The target is a glutaredoxin domain-containing protein from a Bacteroidota bacterium, possibly just one domain of it.

Target sequence: MDFTICISPTCPTCISTLQSLEEMNVRLTVRNIDKSEHSLCPSPIIPALYQGHNLIAYGNDIIKYFDS

The site combines a helical surface (I15, L18, Q19, L21, E22), a loop (N25 to L28) and the following strand (T29 to N32), along with I7, P9, K35 and S36. The binder is a nanobody with three binding loops, CDR1 to CDR3.

Starting design: QVQLQESGGGLVQAGGSLRLSCAASGSDDIVWSMGWYRQAPGKEREFVAAISLVGSIKYADSVKGRFTISRDNAKNTVYLQMNSLKPEDTAVYYCAVSIIINQEPEYWGQGTQVTVSS

This is the structural model for those sequences.
């Protein structure tokens, strides 16, 4: 299934999360909340991991989701 | 939906330098990986260099120390500074990008010719 992570390029936590995901060989699409319609990334907290329209995890829980 | 605009190719003497640029547009999703491949006549397309949004860089062994890849994330533009060029570097250089972390390129430019004369 396709995962999408919603981020802002100026968010340091987002950047560190993306670095970790790259090192873990996780495949996902990266969406910029500054350019995307709010309905595509409705979470008030970033980084936010979605599968389709379902919020899976946000913040530090994103790495934990893929580690388990 | 991603559109790529390449520039900077041309003819140069051996030992010279060229700088390639490629601007990506047309995607709501972030361009994760931006890079360059090349294809010489009669050969298969080969990897040259790539840089991720977070600054992770890879080079082909044949270009390490001579080529430098960089990107400007605000402009969605990737650059390839090619120094100490050799006739063996003669090829069509293709910009290649992916919007997916850890995936092979999905979008390709039309290519720009680089010719290195001895």
């Amino acid at each position: 299934m396709d995962f999408t992570i919603c981020i802002s390029p100026t968010c340091p936590t987002c950047i560190s999360t993306l670095q970790s995901l790259e090192e873990m060989n996780v495949r996902l699409t990266v969406r910029n909340i500054d350019k995307s319609e709010h309905s595509l990334c409705p979470s008030p907290i970033i980084p936010a991991l979605y599968q389709g329209h379902n919020l899976i995890a946000y913040g530090n829980d994103i790495i934990k989701y893929f580690d388990s | 939906q991603v559109q790529l605009q390449e520039s900077g190719g041309g003819l140069v003497q051996a030992g010279g330098s060229l700088r390639l640029s490629c601007a990506a547009s047309g995607s709501d999703d972030i361009v994760w990986s931006m890079g360059w491949y090349r294809q010489a006549p009669g050969k298969e397309r080969e990897f040259v260099a790539a840089i991720s949004l977070v600054g992770s860089i890879k080079y082909a062994d044949s270009v390490k120390g001579r080529f430098t890849i960089s990107r400007d994330n605000a402009k969605n533009t990737v650059y390839l500074q090619m120094n100490s060029l050799k006739p063996e570097d003669t090829a069509v250089y293709y910009c290649a990008v992916s919007i997916i972390i850890n995936q092979e390129p999905e979008y390709w430019g039309q290519g720009t010719q680089v010719t290195v004369s001895s």

Numbering is sequential along each chain, following no antibody scheme. All structures and binding effects here come from computation rather than experiment. Each candidate is built on and compared with the baseline, the best design so far.

## Candidate 1

Q: What does W32Y+I101V do to the starting design?

A: It is predicted to improve binding and becomes the baseline. In CDR1, tyrosine keeps tryptophan's packing against target L18 and V30 and adds a hydrogen bond to target E22. In CDR3, the smaller valine loses target V30 but keeps the backbone hydrogen bond to target L28. Either substitution could be responsible.

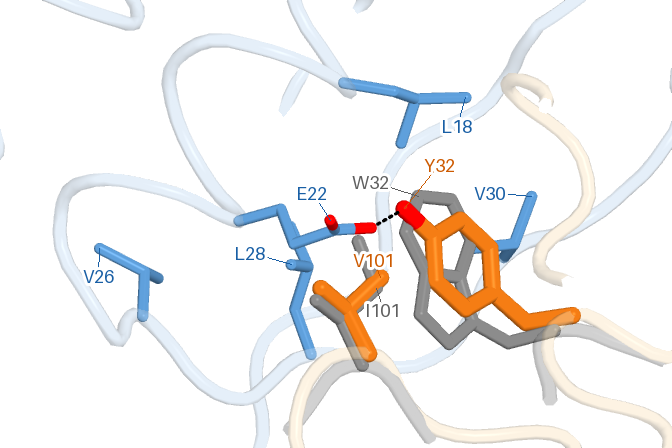
W32Y+I101V beside target L18, E22, L28 and V30, with old side chains gray, new ones orange and target residues blue. Dashes in these pictures mark polar contacts in a single prediction; some don't hold up in repeat predictions, and the text doesn't count them.

## Candidate 2

Q: How does an aromatic ring fare in V101F?

A: It is predicted to be severely damaging. Phenylalanine reaches more of the target, adding L18, L21, V26 and V30, but binder I100 loses target L28 and binder N102 loses target E22. The ring probably displaces its neighbors.

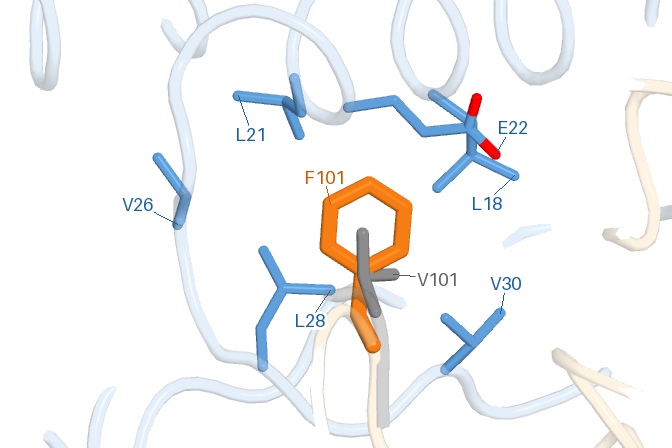
V101F among target L18, L21, E22, V26, L28 and V30.

## Candidate 3

Q: What happens with N102I?

A: Predicted binding is greatly impaired. Asparagine hydrogen-bonds to the backbone of target E22 and V26, whereas the isoleucine variant cannot be placed reliably. A hydrocarbon side chain cannot make those bonds, a likely reason for the loss.

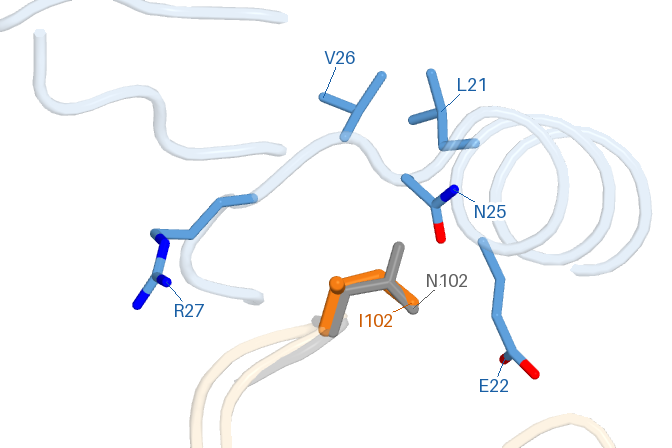
N102I near target E22, N25 and V26.

## Candidate 4

Q: What follows from V101I+N102G?

A: The pair is predicted to impair binding. Isoleucine regains target V30, but glycine gives up asparagine's hydrogen bonds and only grazes target V26. The missing amide plausibly outweighs the extra packing.

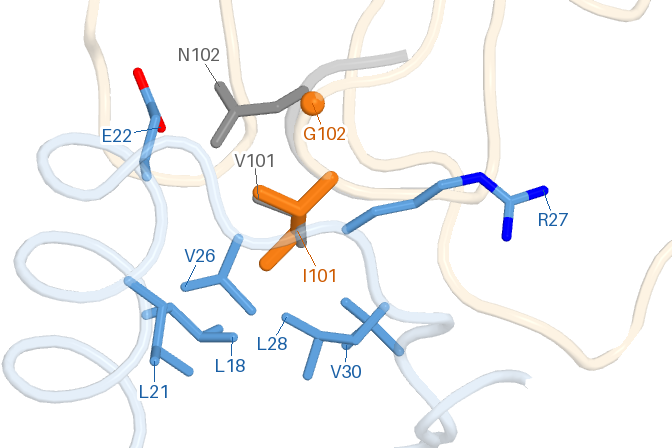
V101I+N102G with target E22, V26, L28 and V30.

## Candidate 5

Q: How does CDR1 respond to D29H+Y32K?

A: The change is predicted to be very damaging. In the baseline, aspartate forms a salt bridge with target R31, and tyrosine engages target L18, E22 and V30. No dependable binding arrangement emerges for the variant, so its contacts cannot show why.

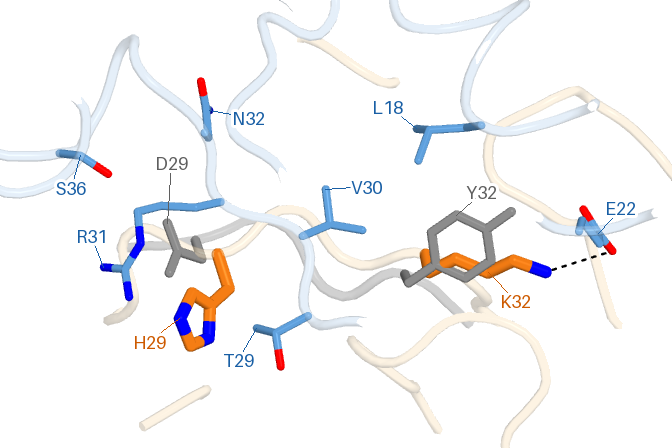
D29H+Y32K near target L18, E22, V30 and R31.

## Candidate 6

Q: What is the effect of Y32N+S56K?

A: It is predicted to impair binding sharply, and the modelled placement is uncertain. Both original residues hydrogen-bond to target E22. Lysine might seem a natural partner for that glutamate, but its charge apparently cannot make up for what this pair removes.

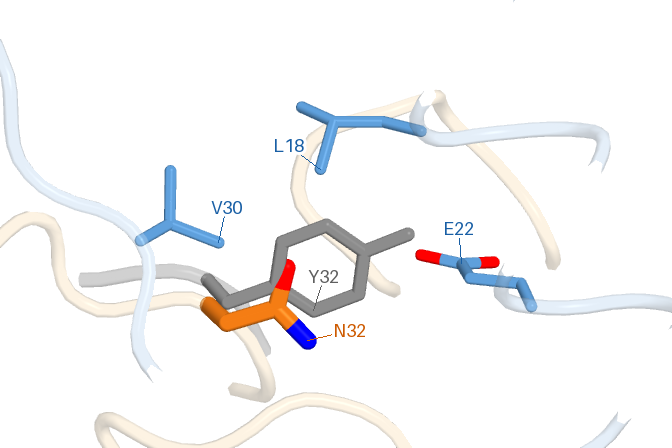
Y32N beside target L18, E22 and V30.

## Candidate 7

Q: Where does Y32I+I100L lead?

A: This pair is predicted to be highly damaging. Binder I100 rests against target R27 and L28 in the baseline, but neither new residue can be located with confidence. Losing tyrosine's ring and its bond to target E22 is a possible cause.

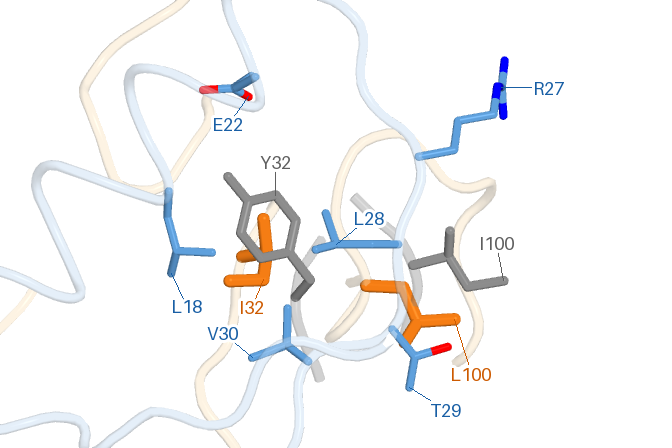
Y32I+I100L with target L18, E22, R27 and L28.

## Candidate 8

Q: What comes of D29L+I100S?

A: It is predicted to be tolerated, with no clear gain, so the baseline stays. Leucine trades the salt bridge to target R31 for packing, while serine trades packing on target R27 and L28 for a hydrogen bond to target T29. These positions may be adaptable, or the effects may cancel.

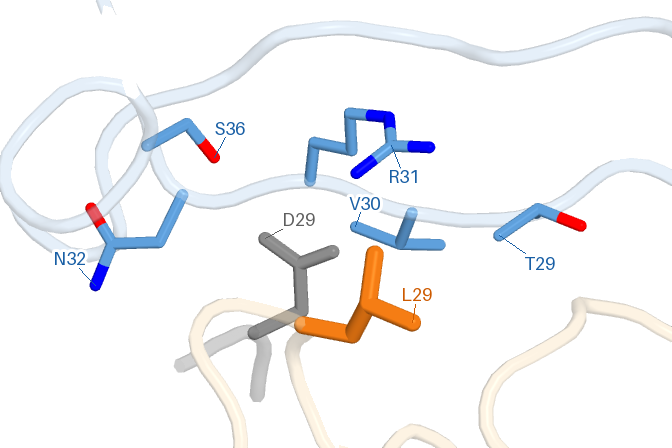
D29L near target T29, V30 and R31.

## Candidate 9

Q: How does Y32F+N102S compare?

A: Binding is predicted to be badly impaired. Phenylalanine packs against target L18 and E22 but has no hydroxyl to bond with the glutamate. Serine merely brushes target R27, losing asparagine's backbone partners. Binder S52 also loses its bond to target E22, suggesting a wider breakdown around that residue.

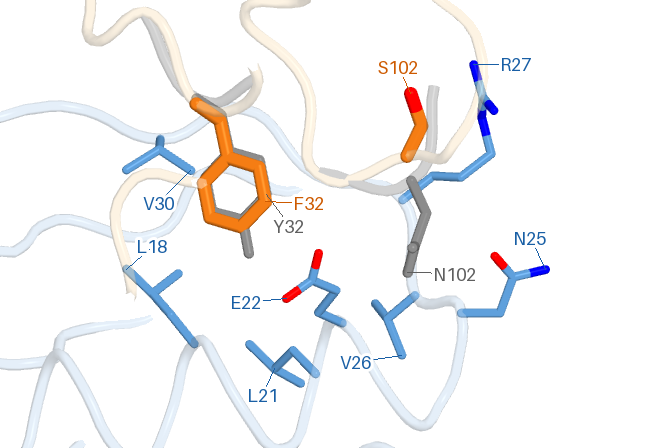
Y32F+N102S around target L18, E22, V26 and R27.

## Candidate 10

Q: What does trimming CDR3 with Q103A do?

A: It is predicted to be advantageous and joins the baseline. Glutamine hydrogen-bonds to target R27, while alanine hardly reaches it. The contacts do not explain the gain.

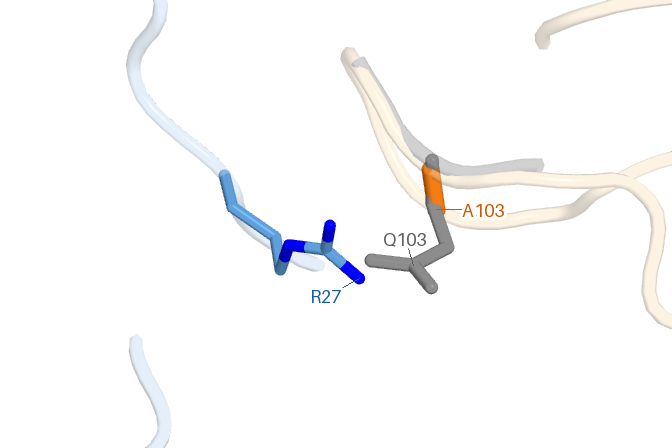
Q103A beside target R27.

## Candidate 11

Q: What about D29N+S52T?

A: The pair is predicted to improve binding and is carried forward. Asparagine replaces the salt bridge to target R31 with packing and bonds to the backbone of target V30. In CDR2, threonine keeps serine's bond to target E22. Binder D28 gains a backbone hydrogen bond to target S36, and binder L53 meets target I15, so the benefit may be spread across both loops.

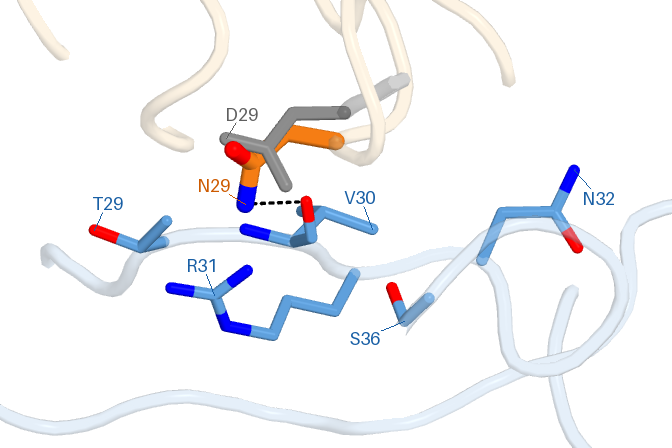
D29N with target V30, R31 and S36.

## Candidate 12

Q: How does L53Y+I100E fare?

A: It is predicted to be advantageous and becomes the baseline. Tyrosine extends leucine's packing from target I15 to L18. Glutamate keeps contact with target L28 and adds a salt bridge to target R27 and a hydrogen bond to target T29. Together these gains seem to outweigh losing the hydrogen bonds just acquired by binder D28 and N29.

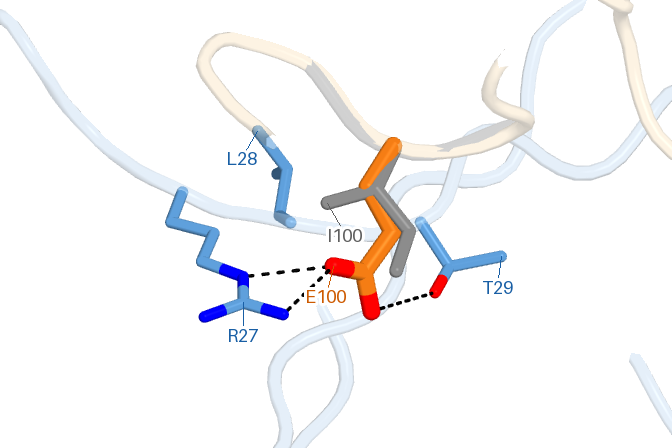
I100E beside target R27, L28 and T29.

## Candidate 13

Q: What happens when D28Q+E100Q removes two negative charges?

A: The change is predicted to be neutral and is not kept. Binder position 28 remains at the fringe of the site. Binder Q100 loses the salt bridge and hydrogen bond but lies against target R27, L28 and T29, so a charge here appears dispensable.

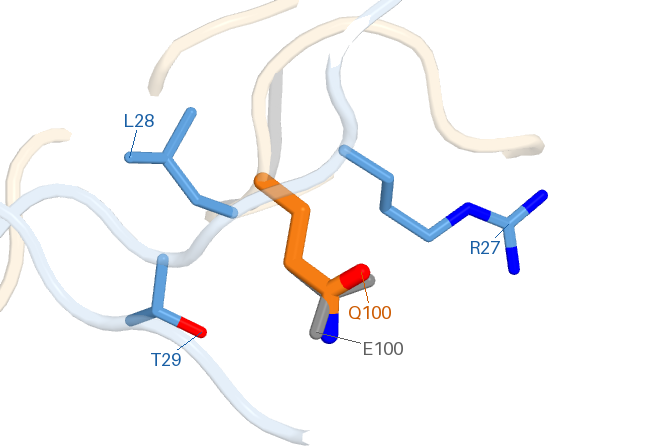
E100Q beside target R27, L28 and T29.

## Candidate 14

Q: What results from Y32F+I99Y?

A: It is predicted to impair binding. Phenylalanine loses target L18 and the hydrogen bond to target E22, while the new tyrosine loses isoleucine's backbone bond to target V30. Binder T52 and E100 also lose hydrogen bonds, which a new one from binder V54 to target Q19 apparently cannot offset.

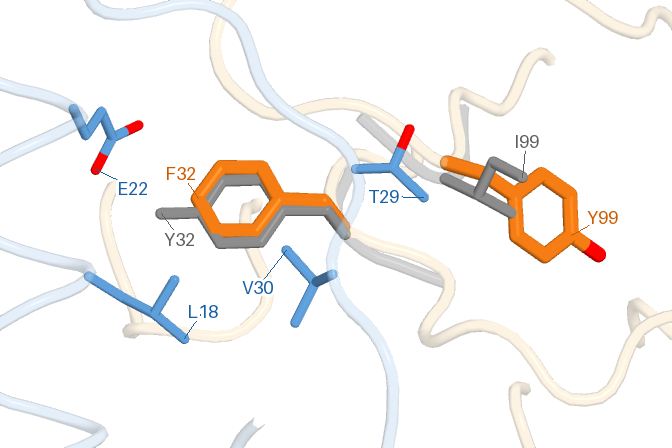
Y32F+I99Y with target L18, E22, T29 and V30.

## Candidate 15

Q: How does the design respond to D28Y+S56N?

A: The pair is predicted to be tolerated, leaving the baseline unchanged. Tyrosine makes a backbone hydrogen bond with target N32, which aspartate only skims. Asparagine preserves serine's bond to target E22 and adds packing, without evident benefit.

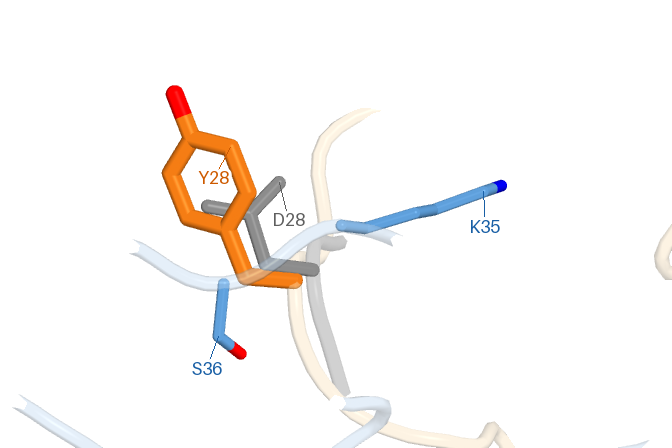
D28Y near target K35 and S36.

## Candidate 16

Q: What do the longer side chains of S56R+N102M bring?

A: They are predicted to be strongly damaging. Arginine lies against target E22, and methionine against target E22, N25 and V26, but the original hydrogen bonds vanish. Binder Y53, I99 and E100 lose contacts too. Packing seems a poor replacement for short, well-placed polar groups here.

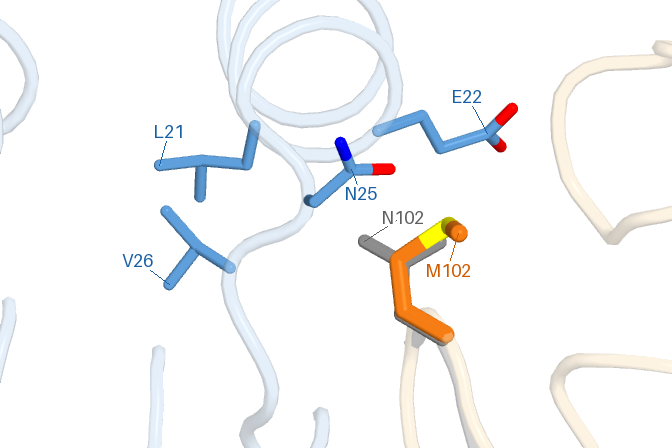
N102M with target E22, N25 and V26.

## Candidate 17

Q: What does Y32L+V101I do?

A: It is predicted to impair binding heavily. Leucine touches target V30 but abandons tyrosine's partners, target L18 and E22. Isoleucine adds target L21 and V30, yet binder Y53, I99 and E100 each lose an interaction, suggesting a shifted interface.

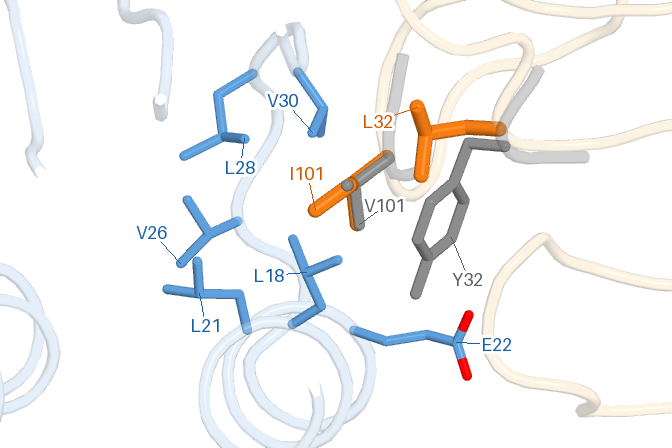
Y32L+V101I among target L18, L21, E22, L28 and V30.

## What the predictions favor

The best design is candidate 12, which carries D29N+W32Y+S52T+L53Y+I100E+I101V+Q103A. It is predicted to bind far better than the start, with a confidently modelled interface.

Final design: QVQLQESGGGLVQAGGSLRLSCAASGSDNIVYSMGWYRQAPGKEREFVAAITYVGSIKYADSVKGRFTISRDNAKNTVYLQMNSLKPEDTAVYYCAVSIEVNAEPEYWGQGTQVTVSS

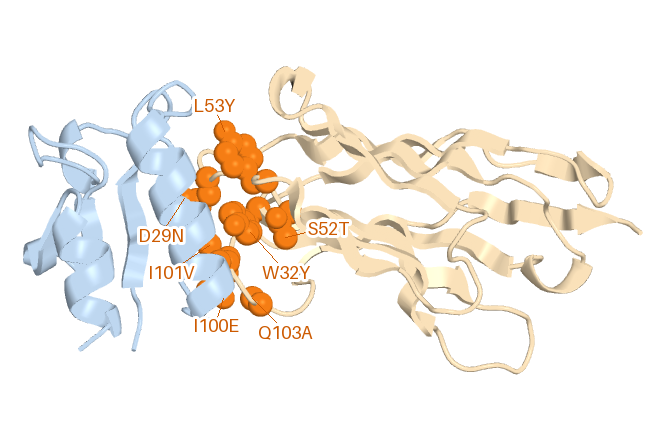
The final complex, with the target pale blue, the binder pale orange and side chains that differ from the start as orange spheres.

The predictions favor surrounding target E22 with neutral hydrogen-bond donors: tyrosine at binder position 32 and small polar residues at 52 and 56. They also favor asparagine at binder position 102, bonding to the backbone of target E22 and V26.

Along the target's loop and strand, binder I30 and I99 make backbone bonds with target V30, and a compact binder V101 does so with target L28. Binder Y53 and V54 supply nonpolar surface against target I15, L18 and Q19. Alanine is preferred to glutamine at binder position 103, while 28, 29 and 100 accept varied chemistry.

The predictions argue against phenylalanine at binder position 101 and against replacing N102. Replacing binder Y32, or placing a long positive side chain at 56 or tyrosine at 99, also looks unfavorable, although that evidence comes only from paired substitutions. Extra contacts are not expected to help when they cost the hydrogen bonds around target E22.